Q: What is the starting design, and how does it sit on its target?

Target, the regulatory protein RecX from Pasteurellaceae: MSSLAFNYIVNLLSRREYSEFELRNKMQEKNFSEEEIDDALSRCQAKNWQSDRRFSENYLNSRVQKGYGVGRIRQELRQLKGVSSDIIDEVLMESEIDWYEMAENLLRKKFPNYNEQQTPKMKQKIWQYMLSHGFRSDEFADLIGQNQSEWD

Starting binder, a 94-residue minibinder: MKTLEEVIRLIRRKFRLLSDEGQWFAVDVRNPNDPDKDFILSIDRGSESIELSLEDARYNTVAEAEIPVSDRFEDNVEQIERVLRKFEEEIRKR

Backbone model:
Amino acid sequence: MSSLAFNYIVNLLSRREYSEFELRNKMQEKNFSEEEIDDALSRCQAKNWQSDRRFSENYLNSRVQKGYGVGRIRQELRQLKGVSSDIIDEVLMESEIDWYEMAENLLRKKFPNYNEQQTPKMKQKIWQYMLSHGFRSDEFADLIGQNQSEWD
Amino acid sequence: MKTLEEVIRLIRRKFRLLSDEGQWFAVDVRNPNDPDKDFILSIDRGSESIELSLEDARYNTVAEAEIPVSDRFEDNVEQIERVLRKFEEEIRKR
């Protein structure tokens, strides 16, 4: 037995992956009741048509390609996409992403001379950029100015 | 999910977006004419500049801008609003 809520989200899911939170928001905006929403989501999840895990895997890969680090992606999945911390932890643990390599790739792309001698002001600028993109300091800090002479 | 106009109103009302406490935020932006064309707006605040980007549902950048950080809160808000209105024009093309 189909319902208007079920048909609505099946149509959305035919176009792309969604998180459960995203679908709840869209159905609430259409004024479906919580009972209708719960039923539609449960039916799609039972058929594996909706999966926060599959959504998160896709999201993770897309955001990595945009140059974001683990901290930003974790926060986006949790706060923007409503994915549970348990699923996020599992997806990240099972990923084969080298976050140190990703940090160096972003440095190379955005600050091509990052490993050369830098003024304190430029070091701060690079540092803040990398942090704002969700990288941990241990992933990039030692790379900034690494060719710098110590005895000068 | 918010329209871009609703996001613009929230920026004026929520000081945390423009404070040092959060160096960035992202929000889903609704296209009211096409639910398959949702966008992600990202605002990244650095020490000297604010970077804004709009990404489509496939995470391709469709618009971006960079504005200098001003010591005056109102100047930052006004420049962000101006950029977001330009992003609104880009949404209409989609």
């Amino acid at each position: 037995m189909s319902s208007l809520a079920f048909n609505y989200i099946v149509n959305l899911l035919s176009r792309r992956e969604y998180s459960e939170f995203e679908l709840r928001n869209k159905m609430q905006e259409k004024n479906f009741s919580e009972e209708e929403i719960d039923d539609a989501l449960s039916r799609c999840q039972a058929k594996n048509w909706q999966s926060d895990r599959r959504f998160s895997e896709n999201y993770l890969n897309s955001r990595v390609q945009k140059g974001y680090g683990v901290g930003r992606i974790r926060q986006e999945l949790r706060q923007l996409k409503g994915v549970s911390s348990d699923i996020i932890d599992e997806v990240l643990m099972e990923s084969e992403i080298d976050w140190y390599e990703m940090a160096e790739n972003l440095l190379r792309k955005k600050f091509p001379n990052y490993n050369e001698q830098q003024t304190p002001k430029m070091k701060q600028k690079i540092w803040q950029y990398m942090l704002s993109h969700g990288f941990r300091s241990d992933e990039f800090a030692d790379l900034i100015g690494q060719n710098q002479s110590e005895w000068d | 999910m918010k329209t871009l106009e609703e996001v613009i109103r929230l920026i004026r009302r929520k000081f945390r977006l423009l404070s040092d406490e959060g160096q960035w935020f992202a929000v889903d932006v609704r296209n009211p004419n096409d639910p398959d064309k949702d966008f992600i707006l990202s605002i990244d605040r650095g020490s000297e500049s604010i970077e804004l980007s709009l990404e489509d549902a496939r995470y391709n950048t469709v618009a971006e801008a960079e504005i200098p950080v001003s010591d005056r809160f109102e100047d930052n808000v006004e420049q962000i609003e101006r950029v977001l209105r330009k992003f609104e024009e880009e949404i209409r093309k989609r």

A: Every structure and binding effect described here is a computational prediction, not a measurement. The binder lays three strands and their loops against a largely helical target surface rich in positive charge. Binder D28, D38, D44, E48, E51 and E55 form salt bridges with target lysines and arginines, while binder W24 rests against target R72, Q75 and E76. Each mutant is made from the best design so far and compared with it.

Q: What does L17K do, in the binder's first helix?

A: The mutant ranks higher and becomes the best design so far. Neither leucine nor lysine holds a steady contact with the target, and binder D28 stops packing against target L80, so the contacts do not explain the gain.

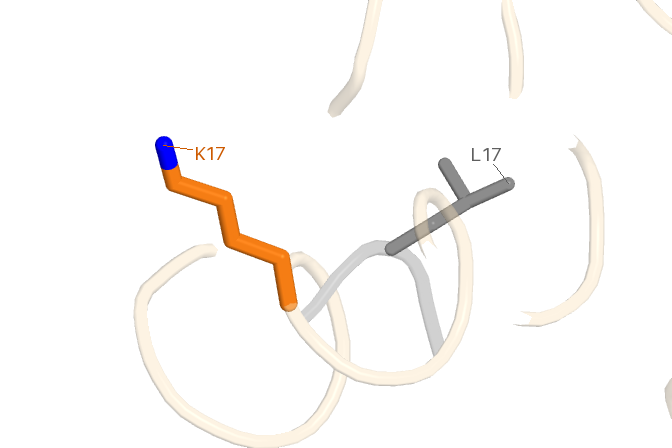
L17K with the old binder laid onto the new pose, old side chain gray and new one orange; target residues, blue in close-ups, are too distant to be drawn here. Each close-up shows one of several predicted models, with close polar atoms joined by dashes; only those that persist from model to model count as bonds in the text.

Q: What about Q23S and A26T together, on the first strand?

A: Predicted binding is improved, and both are kept. Binder Q23 packs against target L131 and S132, whereas serine only grazes S132. Binder A26 hardly reaches target L80, but threonine hydrogen-bonds to target R72 and E76 and packs against E76.

Nearby, binder E21 gains a hydrogen bond to target Q124 and packing on Q128, and binder G22 forms a backbone-to-backbone hydrogen bond with target S132. Binder W24, S42 and E55 give up links to target E76, R72 and K66, respectively. A smaller residue may let the strand approach while the threonine hydroxyl anchors it, but neither mutation is tested alone.

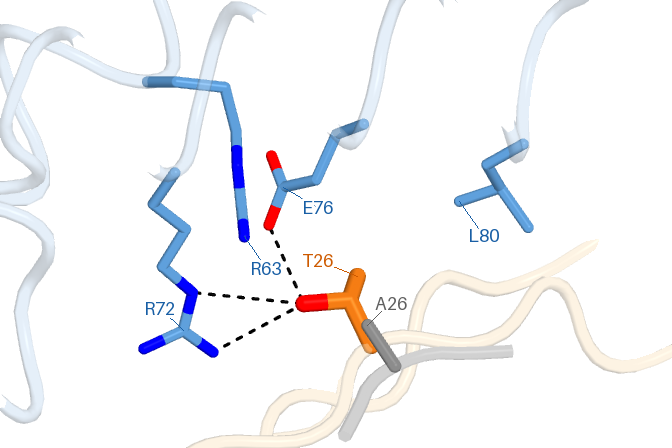
A26T with target R63, R72, E76 and L80.

Q: How does E55W, on the third strand, fare?

A: It ranks far lower and is dropped. Binder E55 forms a salt bridge with target R63 and packs against target K66. With tryptophan, no reliable pose emerges, so new contacts cannot be described. A bulky, neutral ring probably suits this positive patch poorly.

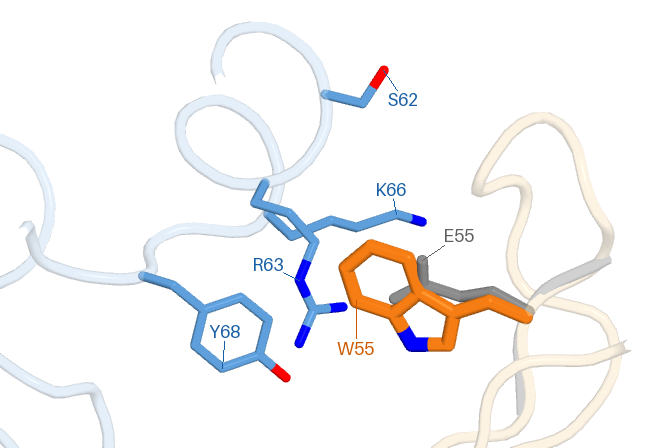
E55W laid onto the earlier design's pose, with target S62, R63, K66 and Y68.

Q: And G22P, on the first strand?

A: This is predicted to destabilize the complex, so glycine stays. The backbone of binder G22 hydrogen-bonds to target Q128 and S132, while proline merely packs against them. Binder E21 also loses hold of target Q124 and Q128, although binder W24 gains a hydrogen bond to target Q75. Proline has no backbone NH and restricts the chain's shape, which probably spoils the close pairing.

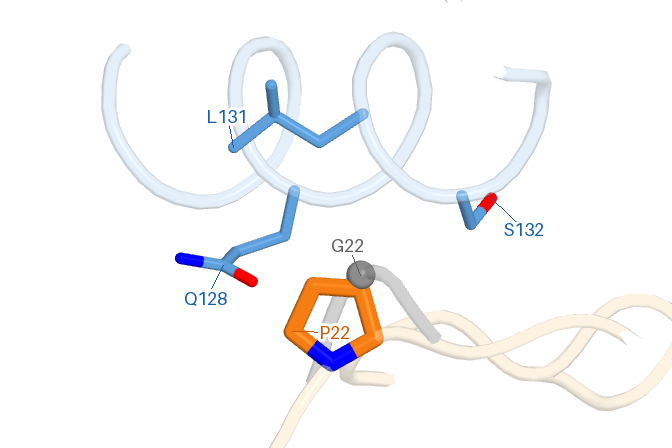
G22P with target Q128, L131 and S132.

Q: What happens with E21P, in the adjoining loop?

A: Predicted binding is essentially unchanged, and the mutation is not kept. Proline retains the glutamate's packing against target Q128 but loses its hydrogen bond to target Q124. That bond appears dispensable.

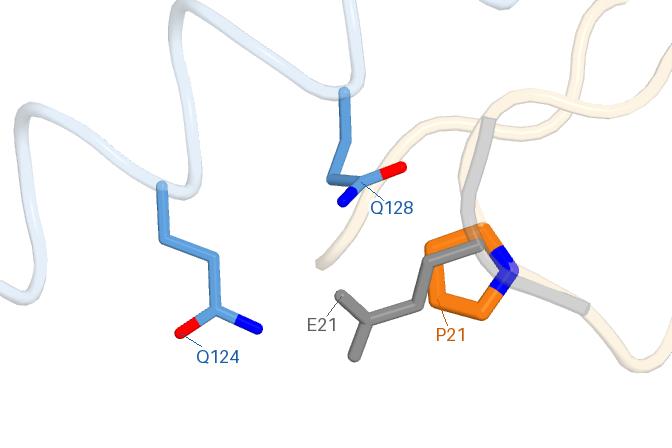
E21P with target Q124 and Q128.

Q: What comes of D44Y, on the second strand, with E55V?

A: Predicted binding is greatly reduced, and neither is adopted. Binder D44 forms a salt bridge with target R72 and both hydrogen-bonds to and packs against target H133, while binder E55 pairs with target R63. The mutant removes these acids and has no dependable pose. Lost charge pairing is a plausible cause, but the blame cannot be divided.

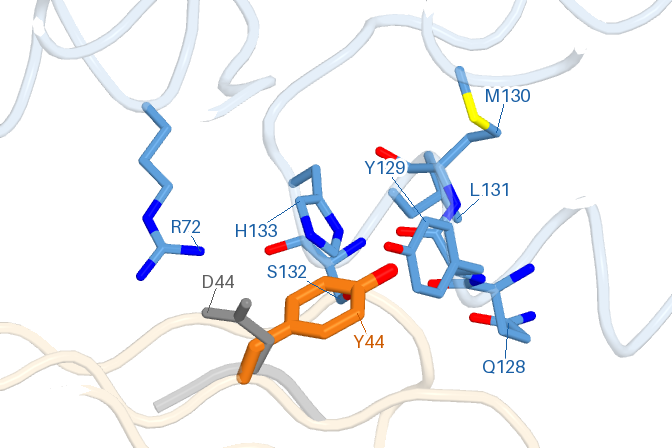
D44Y laid onto the earlier design's pose, with target residues including R72, Y129, S132 and H133.

Q: How about G22P combined with the loop mutation E48Q?

A: The pair ranks lower and is set aside. Proline again trades backbone hydrogen bonds for packing, here against target Q128, L131 and S132, and binder E21 loses its contacts. At binder position 48, a salt bridge with target K125 becomes simple packing. New contacts, including a salt bridge from binder E66 to target K110, do not compensate. Since G22P ranks lower alone, the role of E48Q is unclear.

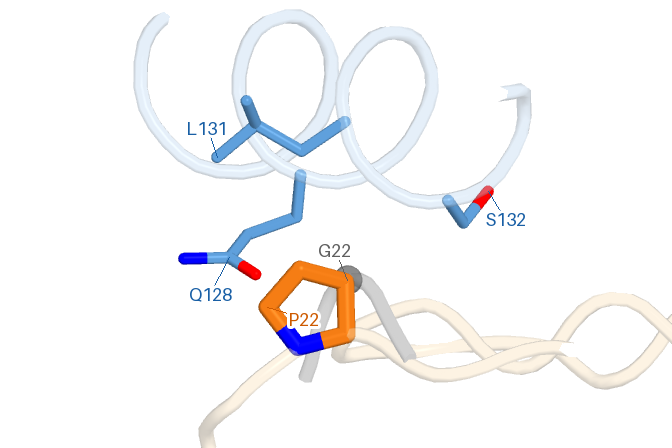
G22P with target Q128, L131 and S132.

Q: What do F25R and I43R do, on the first and second strands?

A: They are predicted to destabilize the complex severely and are discarded. Binder F25 and I43 each only brush target R72, and the mutant cannot be placed with confidence. These hydrophobic residues may support the binder's own fold, and arginines also add positive charge near a positive surface. Either mutation could be responsible.

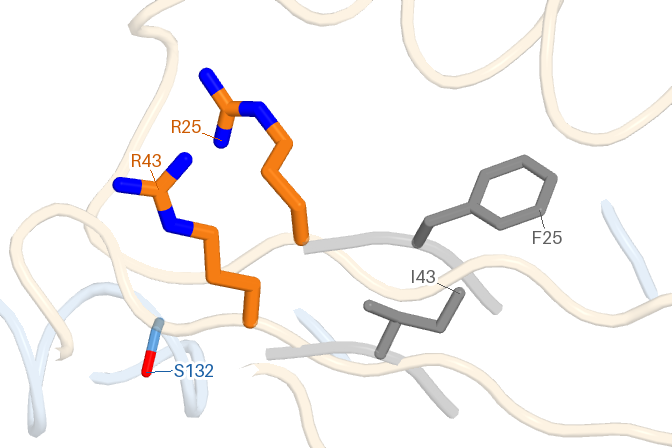
F25R and I43R laid onto the earlier design's pose, with target S132.

Q: What about W24N, on the first strand?

A: Predicted binding is reduced, so tryptophan remains. Binder W24 packs against target R72, Q75 and S132. Asparagine keeps the R72 contact and hydrogen-bonds to the S132 backbone, but no longer covers Q75. Elsewhere, binder D44 loses its hydrogen bond to target H133, while binder D36 and E51 reach target Y8 and Y129, respectively. A small amide probably cannot replace the ring's broad surface.

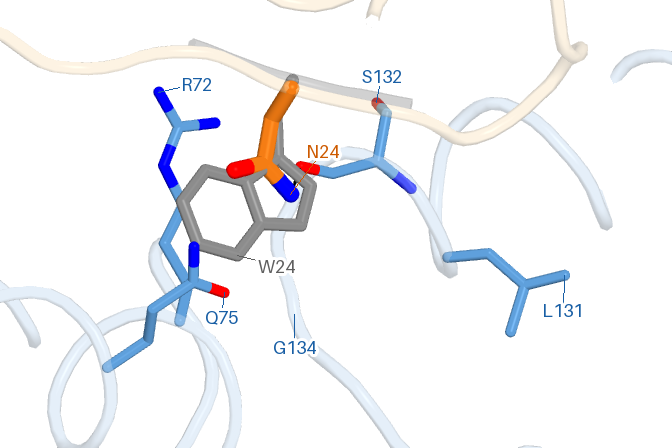
W24N with target R72, Q75, L131, S132 and G134.

Q: And R58K, in a binder loop?

A: It ranks about the same and is not taken forward. The arginine makes only a glancing contact with target R15, and lysine has no steady partner. The swap preserves the charge and appears to give up little.

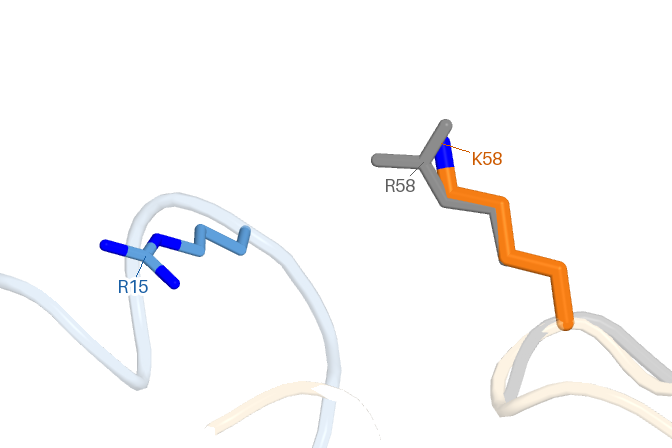
R58K with target R15.

Q: How do W24Y and E55R fare together?

A: The mutant ranks far lower and is rejected. Binder W24 lies against target R72, Q75 and S132, and binder E55 against target R63 and K66, but the mutant yields no trustworthy pose. Arginine at 55 would face like charges, a likely penalty. Whether tyrosine alone could serve at 24 remains open.

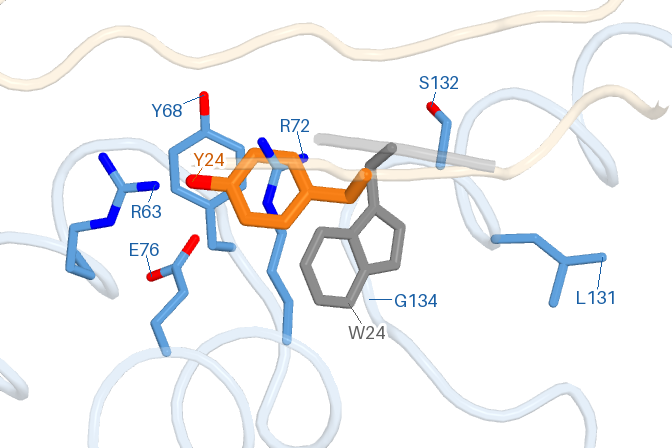
W24Y laid onto the earlier design's pose, with target residues including R72, E76, L131 and S132.

Q: What does D36T do, in the loop before the second strand?

A: It leaves predicted binding about where it is, and aspartate stays. Binder D36 packs against target L12, and threonine touches both L12 and R15. Meanwhile, binder R30 loses its salt bridge with target E29. Position 36 does not seem to need a charge.

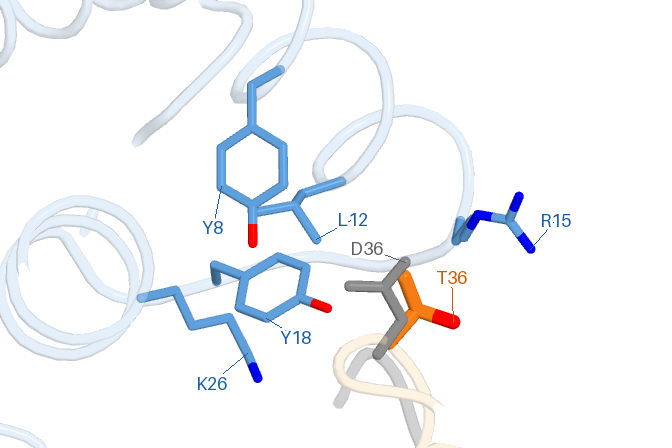
D36T with target Y8, L12, R15, Y18 and K26.

Q: What about R45Y, on the second strand?

A: This mutant ranks lower and is not retained. Binder R45 lightly touches target Q128 and S132, and tyrosine only skims S132. The larger changes are nearby: binder E21 loses its contacts, and binder G22 loses its backbone pairing with target S132, though binder W24 gains a hydrogen bond to target Q75. The resemblance to G22P suggests that the ring unsettles the first strand indirectly.

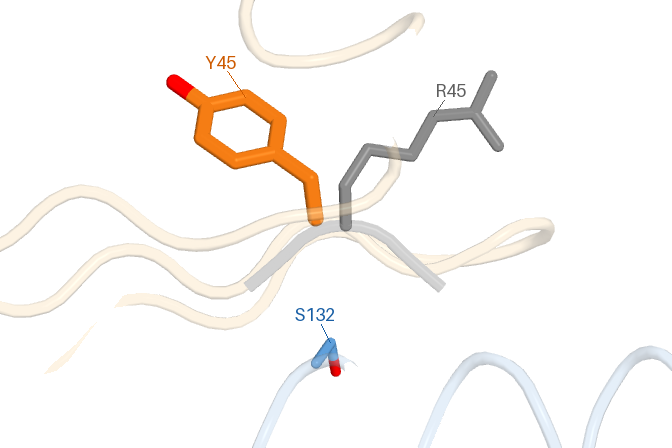
R45Y with target S132.

Q: And the charge reversal E51R, on the third strand?

A: Predicted binding is roughly unchanged, and the mutation is left out. Binder E51 forms a salt bridge with target K110, whereas arginine finds no lasting partner. Binder D44 also lets go of target H133, while binder D36 gains contact with target Y8. Evidently, not every salt bridge is needed in these predictions.

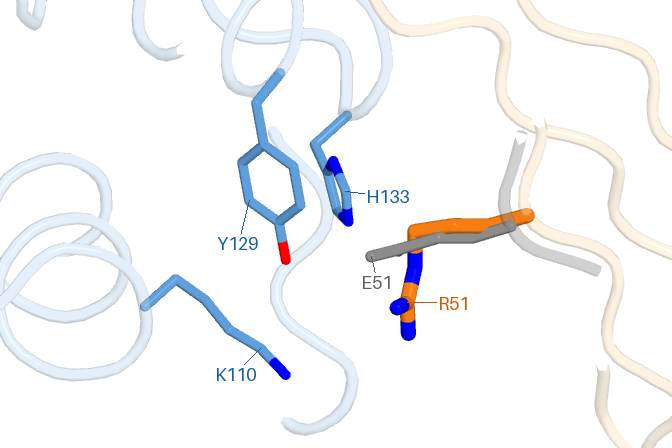
E51R with target K110, Y129 and H133.

Q: What happens with E21D and E48R, both in loops?

A: Together they are predicted to destabilize the complex, and neither is kept. The shorter D21 still packs against target Q128 but loses the hydrogen bond to target Q124. Binder E48 pairs with target K125, while R48 has no steady contact. Binder R30 also loses its salt bridge with target E29, and binder D36 gains a hydrogen bond to target Y8. Because E21P loses the Q124 bond harmlessly, the charge reversal is the likelier cause, though it is not isolated.

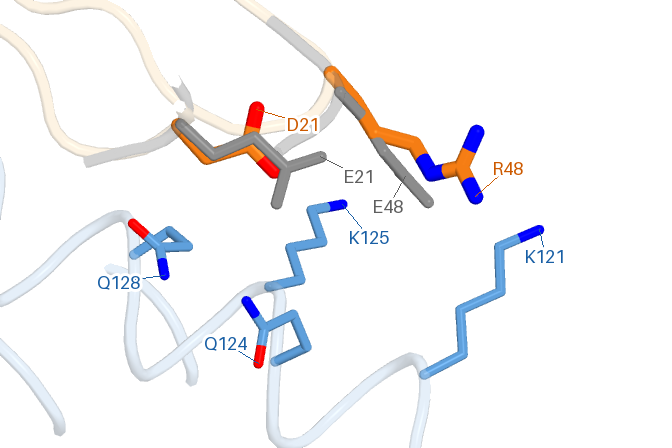
E48R and E21D with target K121, Q124, K125 and Q128.

Q: How about I43H with E55I?

A: Predicted binding is sharply reduced, and both are dropped. Binder I43 only grazes target R72, while binder E55 pairs with target R63, and the mutant has no reliable pose. Isoleucine cannot form that salt bridge, which fits the other replacements at 55, but histidine may also disturb the binder's own packing.

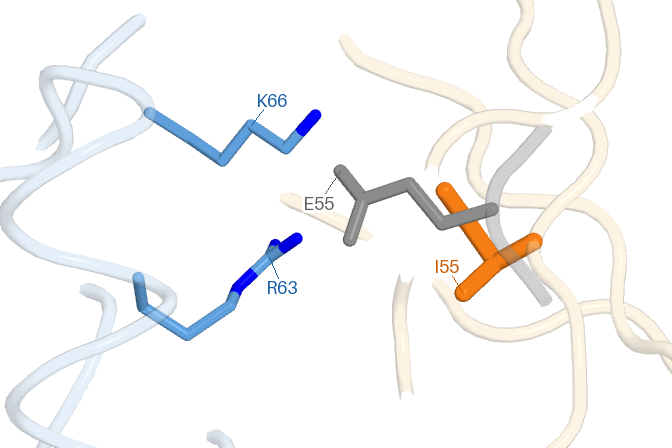
E55I laid onto the earlier design's pose, with target R63 and K66.

Q: What does A57G do, in the loop after the third strand?

A: It ranks higher and becomes the best design so far. Binder A57 packs against target R16, which glycine scarcely touches, while binder D36 gains a hydrogen bond and packing with target Y8. Removing the methyl group may let the loop settle more comfortably. The Y8 contacts also appear with E51R, so they alone do not explain the gain.

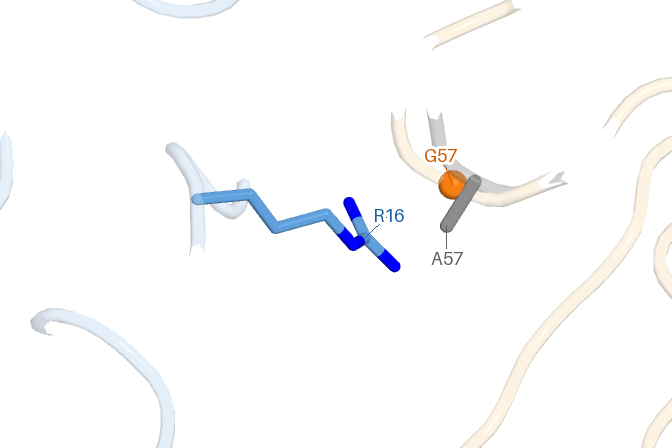
A57G with target R16.

Q: Which design is best overall?

A: The one carrying L17K, Q23S, A26T and A57G. It ranks far higher than the start, and its interface is predicted with confidence.

Final binder: MKTLEEVIRLIRRKFRKLSDEGSWFTVDVRNPNDPDKDFILSIDRGSESIELSLEDGRYNTVAEAEIPVSDRFEDNVEQIERVLRKFEEEIRKR

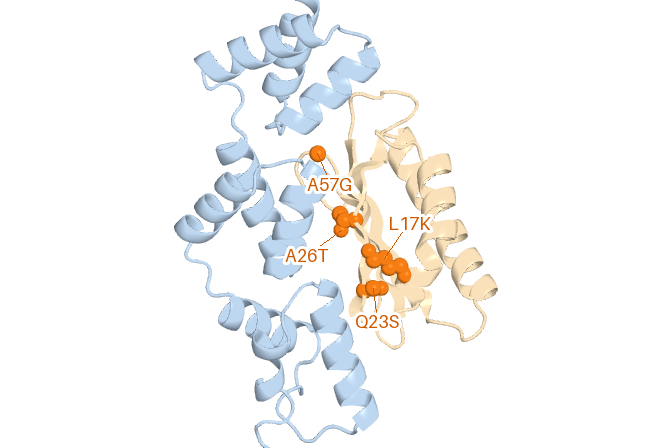
The final complex, with the target pale blue, the binder pale orange and side chains that differ from the start as orange spheres.

Q: What does this target want from a binder?

A: The predictions favor acidic side chains facing its positive patches. The clearest case is binder E55 against target R63 and K66, since every mutant replacing it ranks far lower. Binder D44 at target R72 and binder E48 at target K121 and K125 fit the pattern, though neither is changed alone. Binder D28 and D38 also form salt bridges but are untested.

Along the first strand, the predictions favor glycine at 22 for backbone pairing with target S132, tryptophan at 24 for broad packing, and serine at 23 together with threonine at 26, which bonds to target R72 and E76. They also prefer lysine at 17 and glycine at 57, for less clear reasons. Binder positions 21, 36, 51 and 58 tolerate the single mutations tried.

They argue against removing the acid at 55, placing proline at 22, asparagine at 24 or tyrosine at 45 and, more tentatively, reversing the charge at 48 or replacing hydrophobic F25 and I43 with polar or charged residues.